A nanobody against a phage DNA methyltransferase

The binder covers a largely helical surface, with an adjoining loop, on a site-specific adenine DNA methyltransferase from an unclassified Caudoviricetes phage. The sequence used may be just one domain of the enzyme. Every structure and outcome here is a model's prediction, and none comes from an experiment.

Target sequence: MVTAQGELRFLGGIMDKLWKIADAMKRAAERDSHAGLYAEREDLASEISRYESWEDEGQRYGEPKPERPTLKSVNDALKFHGYKWNARSGEVVKA

Starting nanobody: EVQLVESGGGVVQPGGSLRLSCVASRISGRIGVMAWYRQTPGNQRDWLATIISRGKTTYADSVKGRFTVSRDNAKNTVYLQMNSLRPEDTALYYCRDYLRRYWGQGTLVTVSS

Backbone model:
């Protein structure tokens, strides 16, 4: 599956970025004792995990393919809580 | 270690109703995306319903209109309200935590006259 291998590498790059942001959200939420941001991180990580596992698990159980979280949706969630993603530092910071 | 416990199963006549619960314990946060599945002997598990943390739900065609999934985030609990039950709904019912990729032990529902 050459096409599948190329698609997995491309998706891996995007998925790696989403996980990096999710991890930074957790660090910021713990640093600031921010329950709302922590819940938002749990949602993001949960949605990423569901997307990653669908082809190998969800599909065989009849689950429809989920949509992947977008960078826009993540940025909107951060902004709602007064945060932003700082790509240079790799951290979630107060806006 | 995360633990999912399903409950509320039992024996009910056709046309009856049951409400299943799935409690997630020993977690440091909130439950995220959760789902319900069922399994009959000799078959693979079948997806029934998914609920995201913001409350949006999706259902398998076989249960749409009869089953309703809901959640109580403060209690880290999801529910499955099952109405108009049929003998073919007889199965072991599981919940799943997508973030932690765990299954519960299941709760048995038997629908028979």

Numbering runs sequentially along each chain and follows no antibody scheme. At the outset, the nanobody's three CDR loops meet the target helix around Asp43 and Ser46, while framework residues Tyr37, Arg45, Trp47 and Trp103 gather around target residues Tyr61 to Pro64. Each step makes substitutions in the reference, the best design so far, and is compared with it.

The first step pairs S53D in CDR2 with L99S in CDR3. The binder's Ser53 hydrogen-bonds to target Asp43, and its Leu99 rests on target Ala45 and Ser46. Predicted binding is far weaker, with no reliable placement of the nanobody. Setting one carboxylate beside another and removing a hydrophobic contact could each contribute.

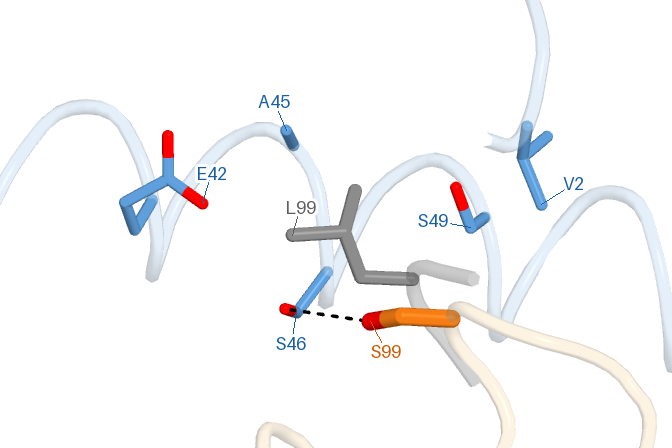
L99S near target Ala45, Ser46 and Ser49, with the old side chain gray, the new one orange and target residues blue. These views use one predicted model apiece and draw its polar contacts as dashes; the discussion ignores those that don't recur across predictions.

Next come Y98P and R101K, both in CDR3. Tyr98 touches target Ser49, Arg50 and Glu63, while Arg101 bonds to target Ser49 and Glu52. The modelled interface improves, and this becomes the reference. Pro98 keeps only the Arg50 contact, Lys101 forms a salt bridge with target Glu57, and the backbone hydrogen bond of binder Val33 moves from Ser46 to Asp43. Proline may stiffen the loop usefully, though the two effects are not separated here.

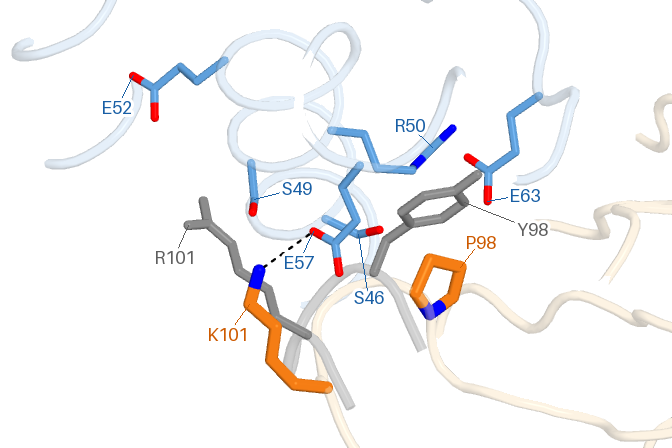
Y98P and R101K with target Ser49, Arg50, Glu52, Glu57 and Glu63.

D97Q changes a CDR3 aspartate that lies close to the like charge of target Glu42. The result is a much poorer predicted binder. Gln97 has no lasting target contact, and binder Leu99 slides from Ala45 and Ser46 toward Ser49, Arg50 and Glu57. Since removing a repulsion would normally help, the aspartate may have a role in shaping the loop.

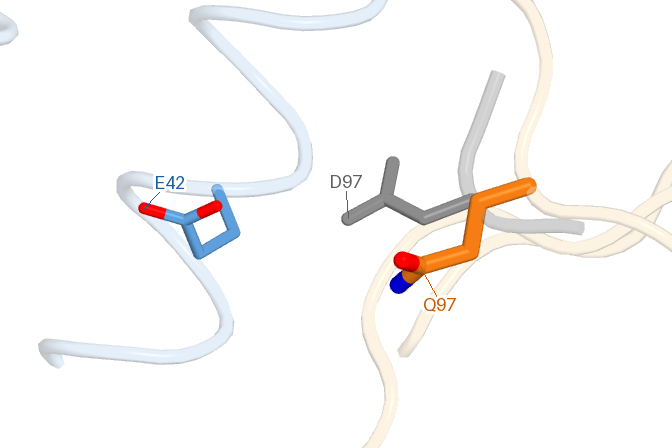
D97Q beside target Glu42.

In CDR1, V33N replaces the valine whose backbone bonds to target Asp43. The modelled interface deteriorates sharply. The nanobody shifts, and Asn33 only grazes target Ser46, Glu47 and Arg50. A polar amide may be costly to bury against this part of the helix.

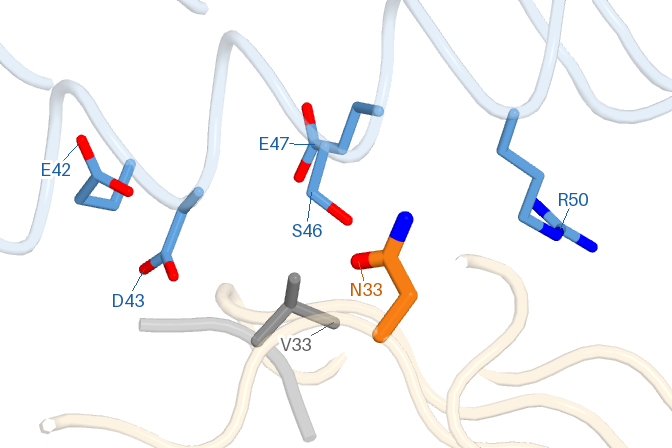
V33N among target Asp43, Ser46, Glu47 and Arg50.

S53Y alters the binder serine that now sits on target Ala39 and bonds to Asp43 through both backbone and side chain. This is predicted to diminish binding greatly. Tyr53 lies against target Glu42 in a shifted pose, without either hydrogen bond, which suggests that the ring is too large for the site.

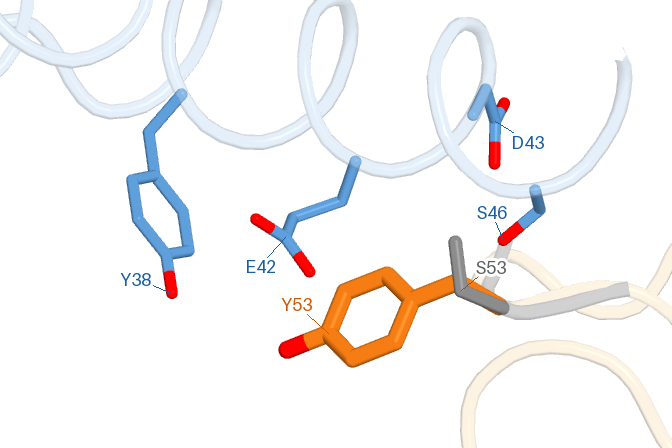
S53Y near target Glu42 and Asp43, with the old binder laid onto the new pose.

The following step combines I31L and L99A. Ile31 in CDR1 brushes target Ala39, and Leu99 covers target Ala45 and Ser46. Predicted binding is weaker. Leu31 makes no consistent contact, and Ala99 meets Ser49 instead. Alanine may be too small to cover the original patch, although I31L could share responsibility.

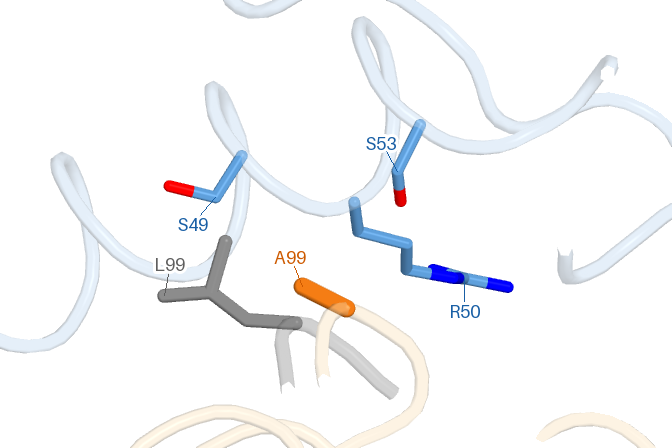
L99A near target Ser49 and Arg50, with the old binder laid onto the new pose.

R30S and I52T change a CDR1 arginine lying on target Ala35 and Ala39 and a CDR2 isoleucine at the edge of target Asp43. The modelled interface is about as good as before, and the reference stays. Both new residues touch the target only lightly, so the arginine's packing appears dispensable.

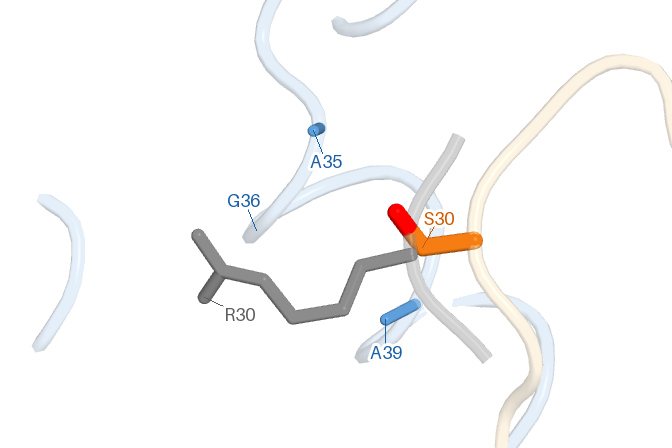
R30S beside target Ala35, Gly36 and Ala39.

S53Y returns, now with R54A. Binder Ser53 holds target Ala39 and Asp43, while Arg54 pairs with target Glu40 and leans on Phe80. This variant is a far poorer predicted binder. The pose moves, the Glu40 salt bridge disappears, and both new residues bond to Asp43 only through their backbones. Shrinking the neighbor apparently does not make room for tyrosine.

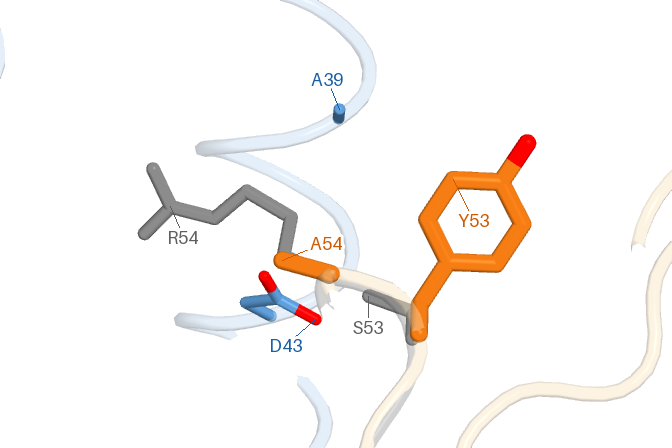
S53Y and R54A with target Ala39 and Asp43, the old binder laid onto the new pose.

V33A and L99V trim two hydrophobic residues, the first bonded by its backbone to target Asp43 and the second resting on Ala45 and Ser46. Predicted binding is essentially unchanged, and neither is kept. Ala33 and Val99 preserve those contacts, so these smaller nonpolar side chains seem adequate.

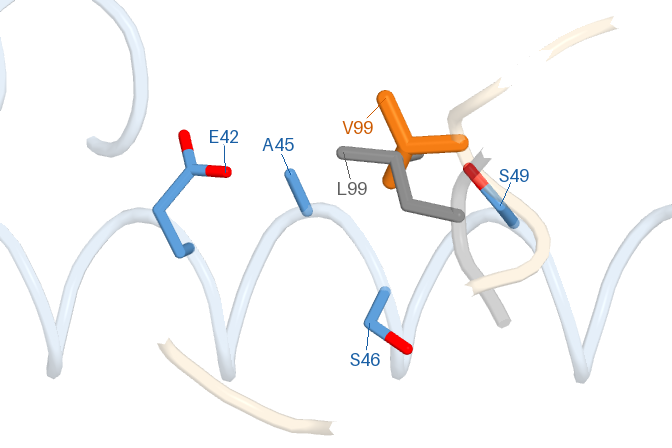
L99V against target Glu42, Ala45, Ser46 and Ser49.

I52K replaces the CDR2 isoleucine that makes only a glancing contact with target Asp43. The substitution is predicted to boost binding and joins the reference. Lys52 lies along Asp43 and forms a salt bridge with target Glu47. A long, positively charged side chain likely exploits acidic groups that isoleucine and threonine cannot pair with.

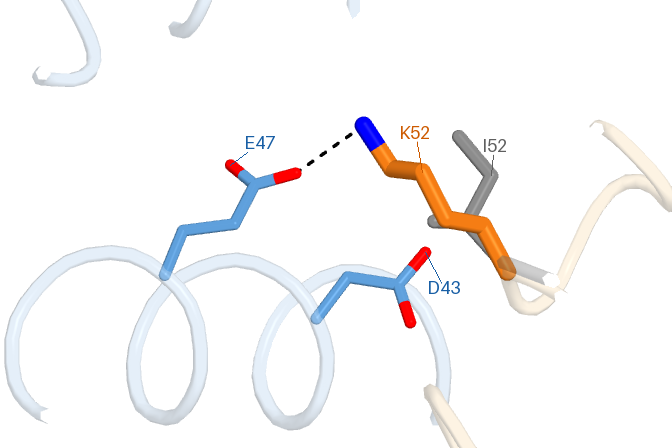
I52K with target Asp43 and Glu47.

S53D is then tried with P98R, changing the serine bonded to target Asp43 and the proline against target Arg50. The modelled interface deteriorates severely, and the nanobody finds no dependable position. Each substitution would bring like charges together, and either could be responsible, though both designs carrying Asp53 lose their pose.

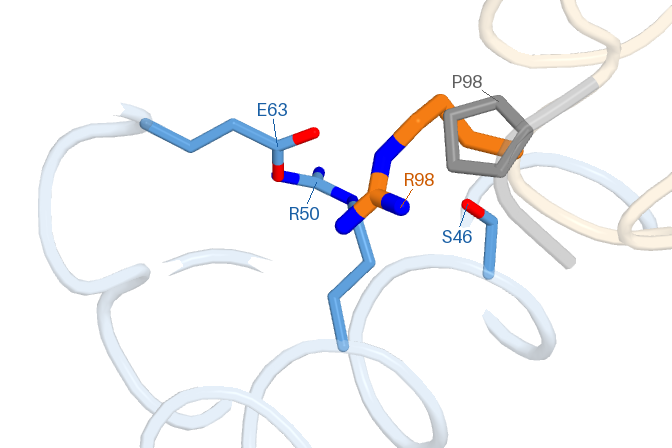
P98R near target Ser46, Arg50 and Glu63, with the variant laid onto the earlier design's pose.

D97E lengthens the acidic CDR3 residue near target Glu42. Predicted binding is weaker. The like charges remain close, and two salt bridges vanish: binder Arg96 with target Glu57, and binder Arg100 with target Glu42. As glutamine also fares poorly, aspartate's shorter length may matter to the loop, but the target contacts alone do not establish why.

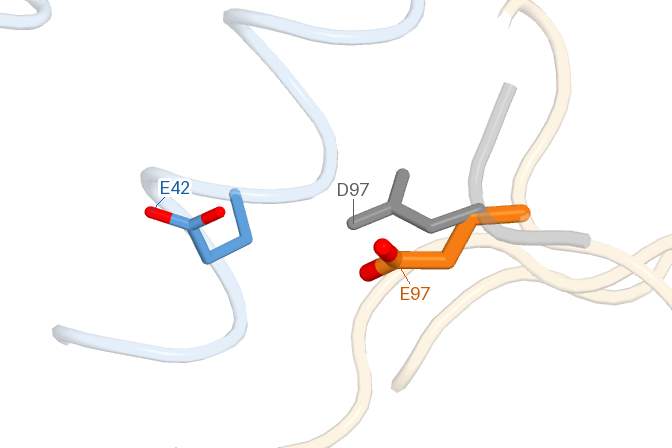
D97E beside target Glu42.

I31Y and S53N alter the isoleucine skimming target Ala39 and the serine bonded to target Asp43. Predicted binding holds level, so the reference is retained. Tyr31 stays peripheral, while Asn53 reproduces both hydrogen bonds to Asp43. A compact, neutral hydrogen-bonding group seems able to stand in for serine.

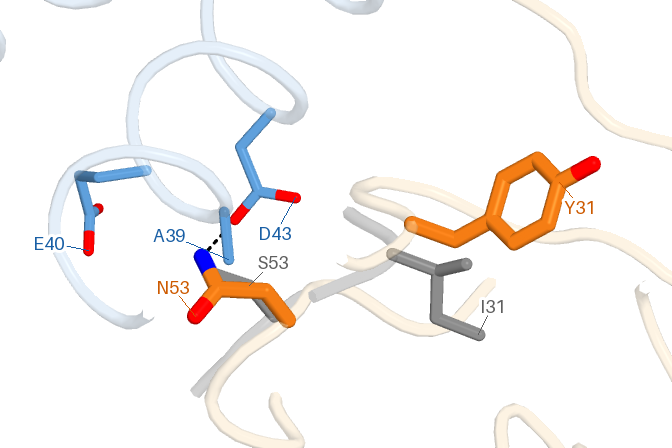
S53N and I31Y with target Ala39, Glu40 and Asp43.

G29K and V33M both fall in CDR1, where Gly29 scarcely reaches target Tyr38 and Val33 offers its backbone to target Asp43. This is a better predicted binder and becomes the reference. Lys29 lies against Tyr38, and Met33 keeps the backbone bond while spreading over target Ser46, Glu47 and Arg50. Added packing plausibly explains the gain, but neither substitution is tested alone.

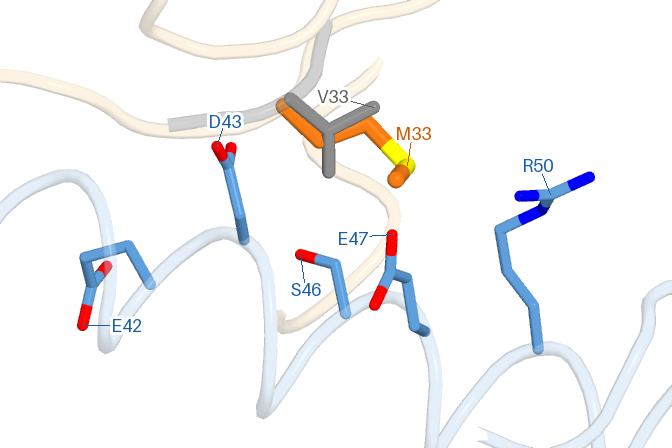
V33M against target Asp43, Ser46, Glu47 and Arg50.

R54Q changes the CDR2 arginine that forms a salt bridge with target Glu40 and contacts Phe80. The modelled interface deteriorates. Gln54 only brushes target Glu40, Asp43, Phe80 and His81, probably because it lacks both the charge and the reach of arginine.

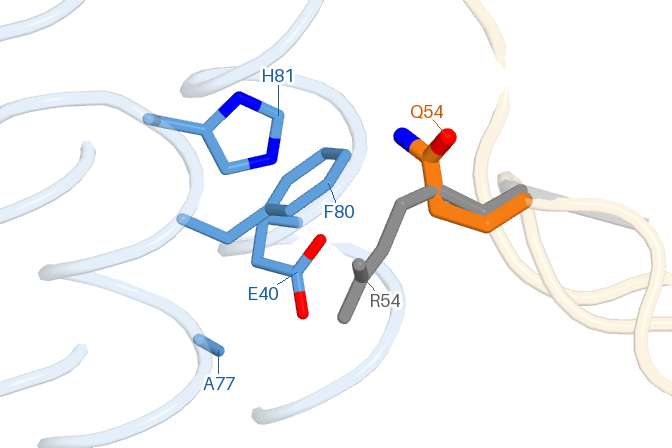
R54Q near target Glu40, Ala77, Phe80 and His81.

K101R restores the original residue in place of a lysine that bonds to the target's Ser53 and Glu57. Predicted binding is about the same, and lysine stays. Arg101 keeps both interactions and adds a hydrogen bond to target Ser49. Either positive residue appears to serve, which hints that Y98P drove the earlier gain, although the background has since changed.

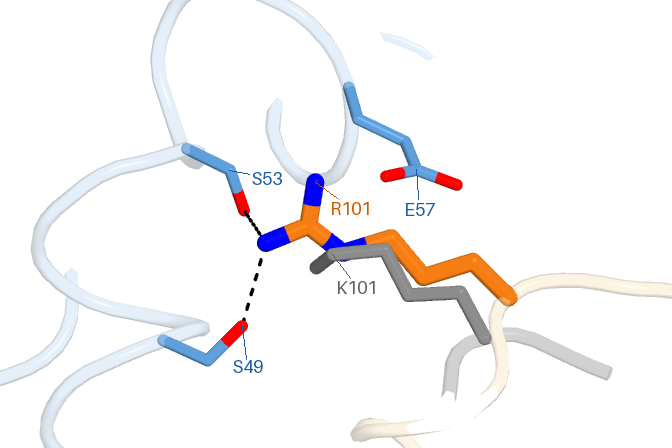
K101R with target Ser49, Ser53 and Glu57.

The best design carries G29K, V33M, I52K, Y98P and R101K. It is a far better predicted binder than the starting nanobody, and its interface is modelled with confidence.

Final sequence: EVQLVESGGGVVQPGGSLRLSCVASRISKRIGMMAWYRQTPGNQRDWLATIKSRGKTTYADSVKGRFTVSRDNAKNTVYLQMNSLRPEDTALYYCRDPLRKYWGQGTLVTVSS

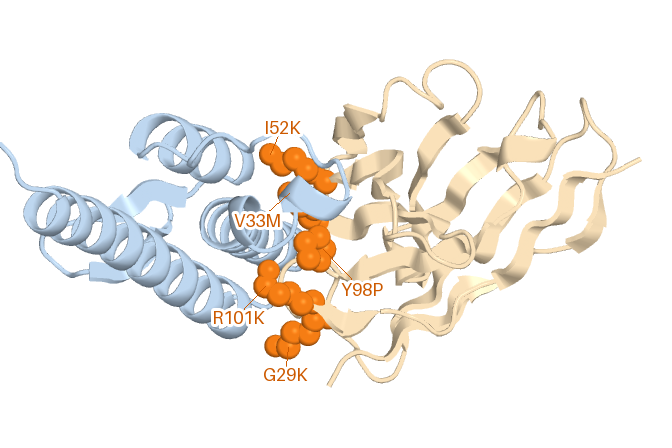
The whole final complex, with the target pale blue, the binder pale orange and side chains that differ from the start as orange spheres.

The predictions favor a binder that meets this target's acidic residues with long, positive side chains: Lys52 at target Glu47, Arg54 at Glu40, and lysine or arginine at binder position 101 facing Glu57. Binder Arg96 and Arg100 add salt bridges to Glu57 and Glu42, and the framework clasps target Tyr61 to Pro64, though none of these binder residues is varied.

Along the central helix, the predictions favor serine or asparagine at binder position 53 to bond with target Asp43, and a nonpolar residue at 33, with methionine covering the most surface. The best design also has Lys29 against target Tyr38 and Pro98 against Arg50, and position 99 accepts leucine or valine. Binder positions 30 and 31 look more permissive. The models argue against tyrosine at 53, asparagine at 33, glutamine at 54 and lengthening Asp97, and less directly against placing like charges beside target Asp43 or Arg50.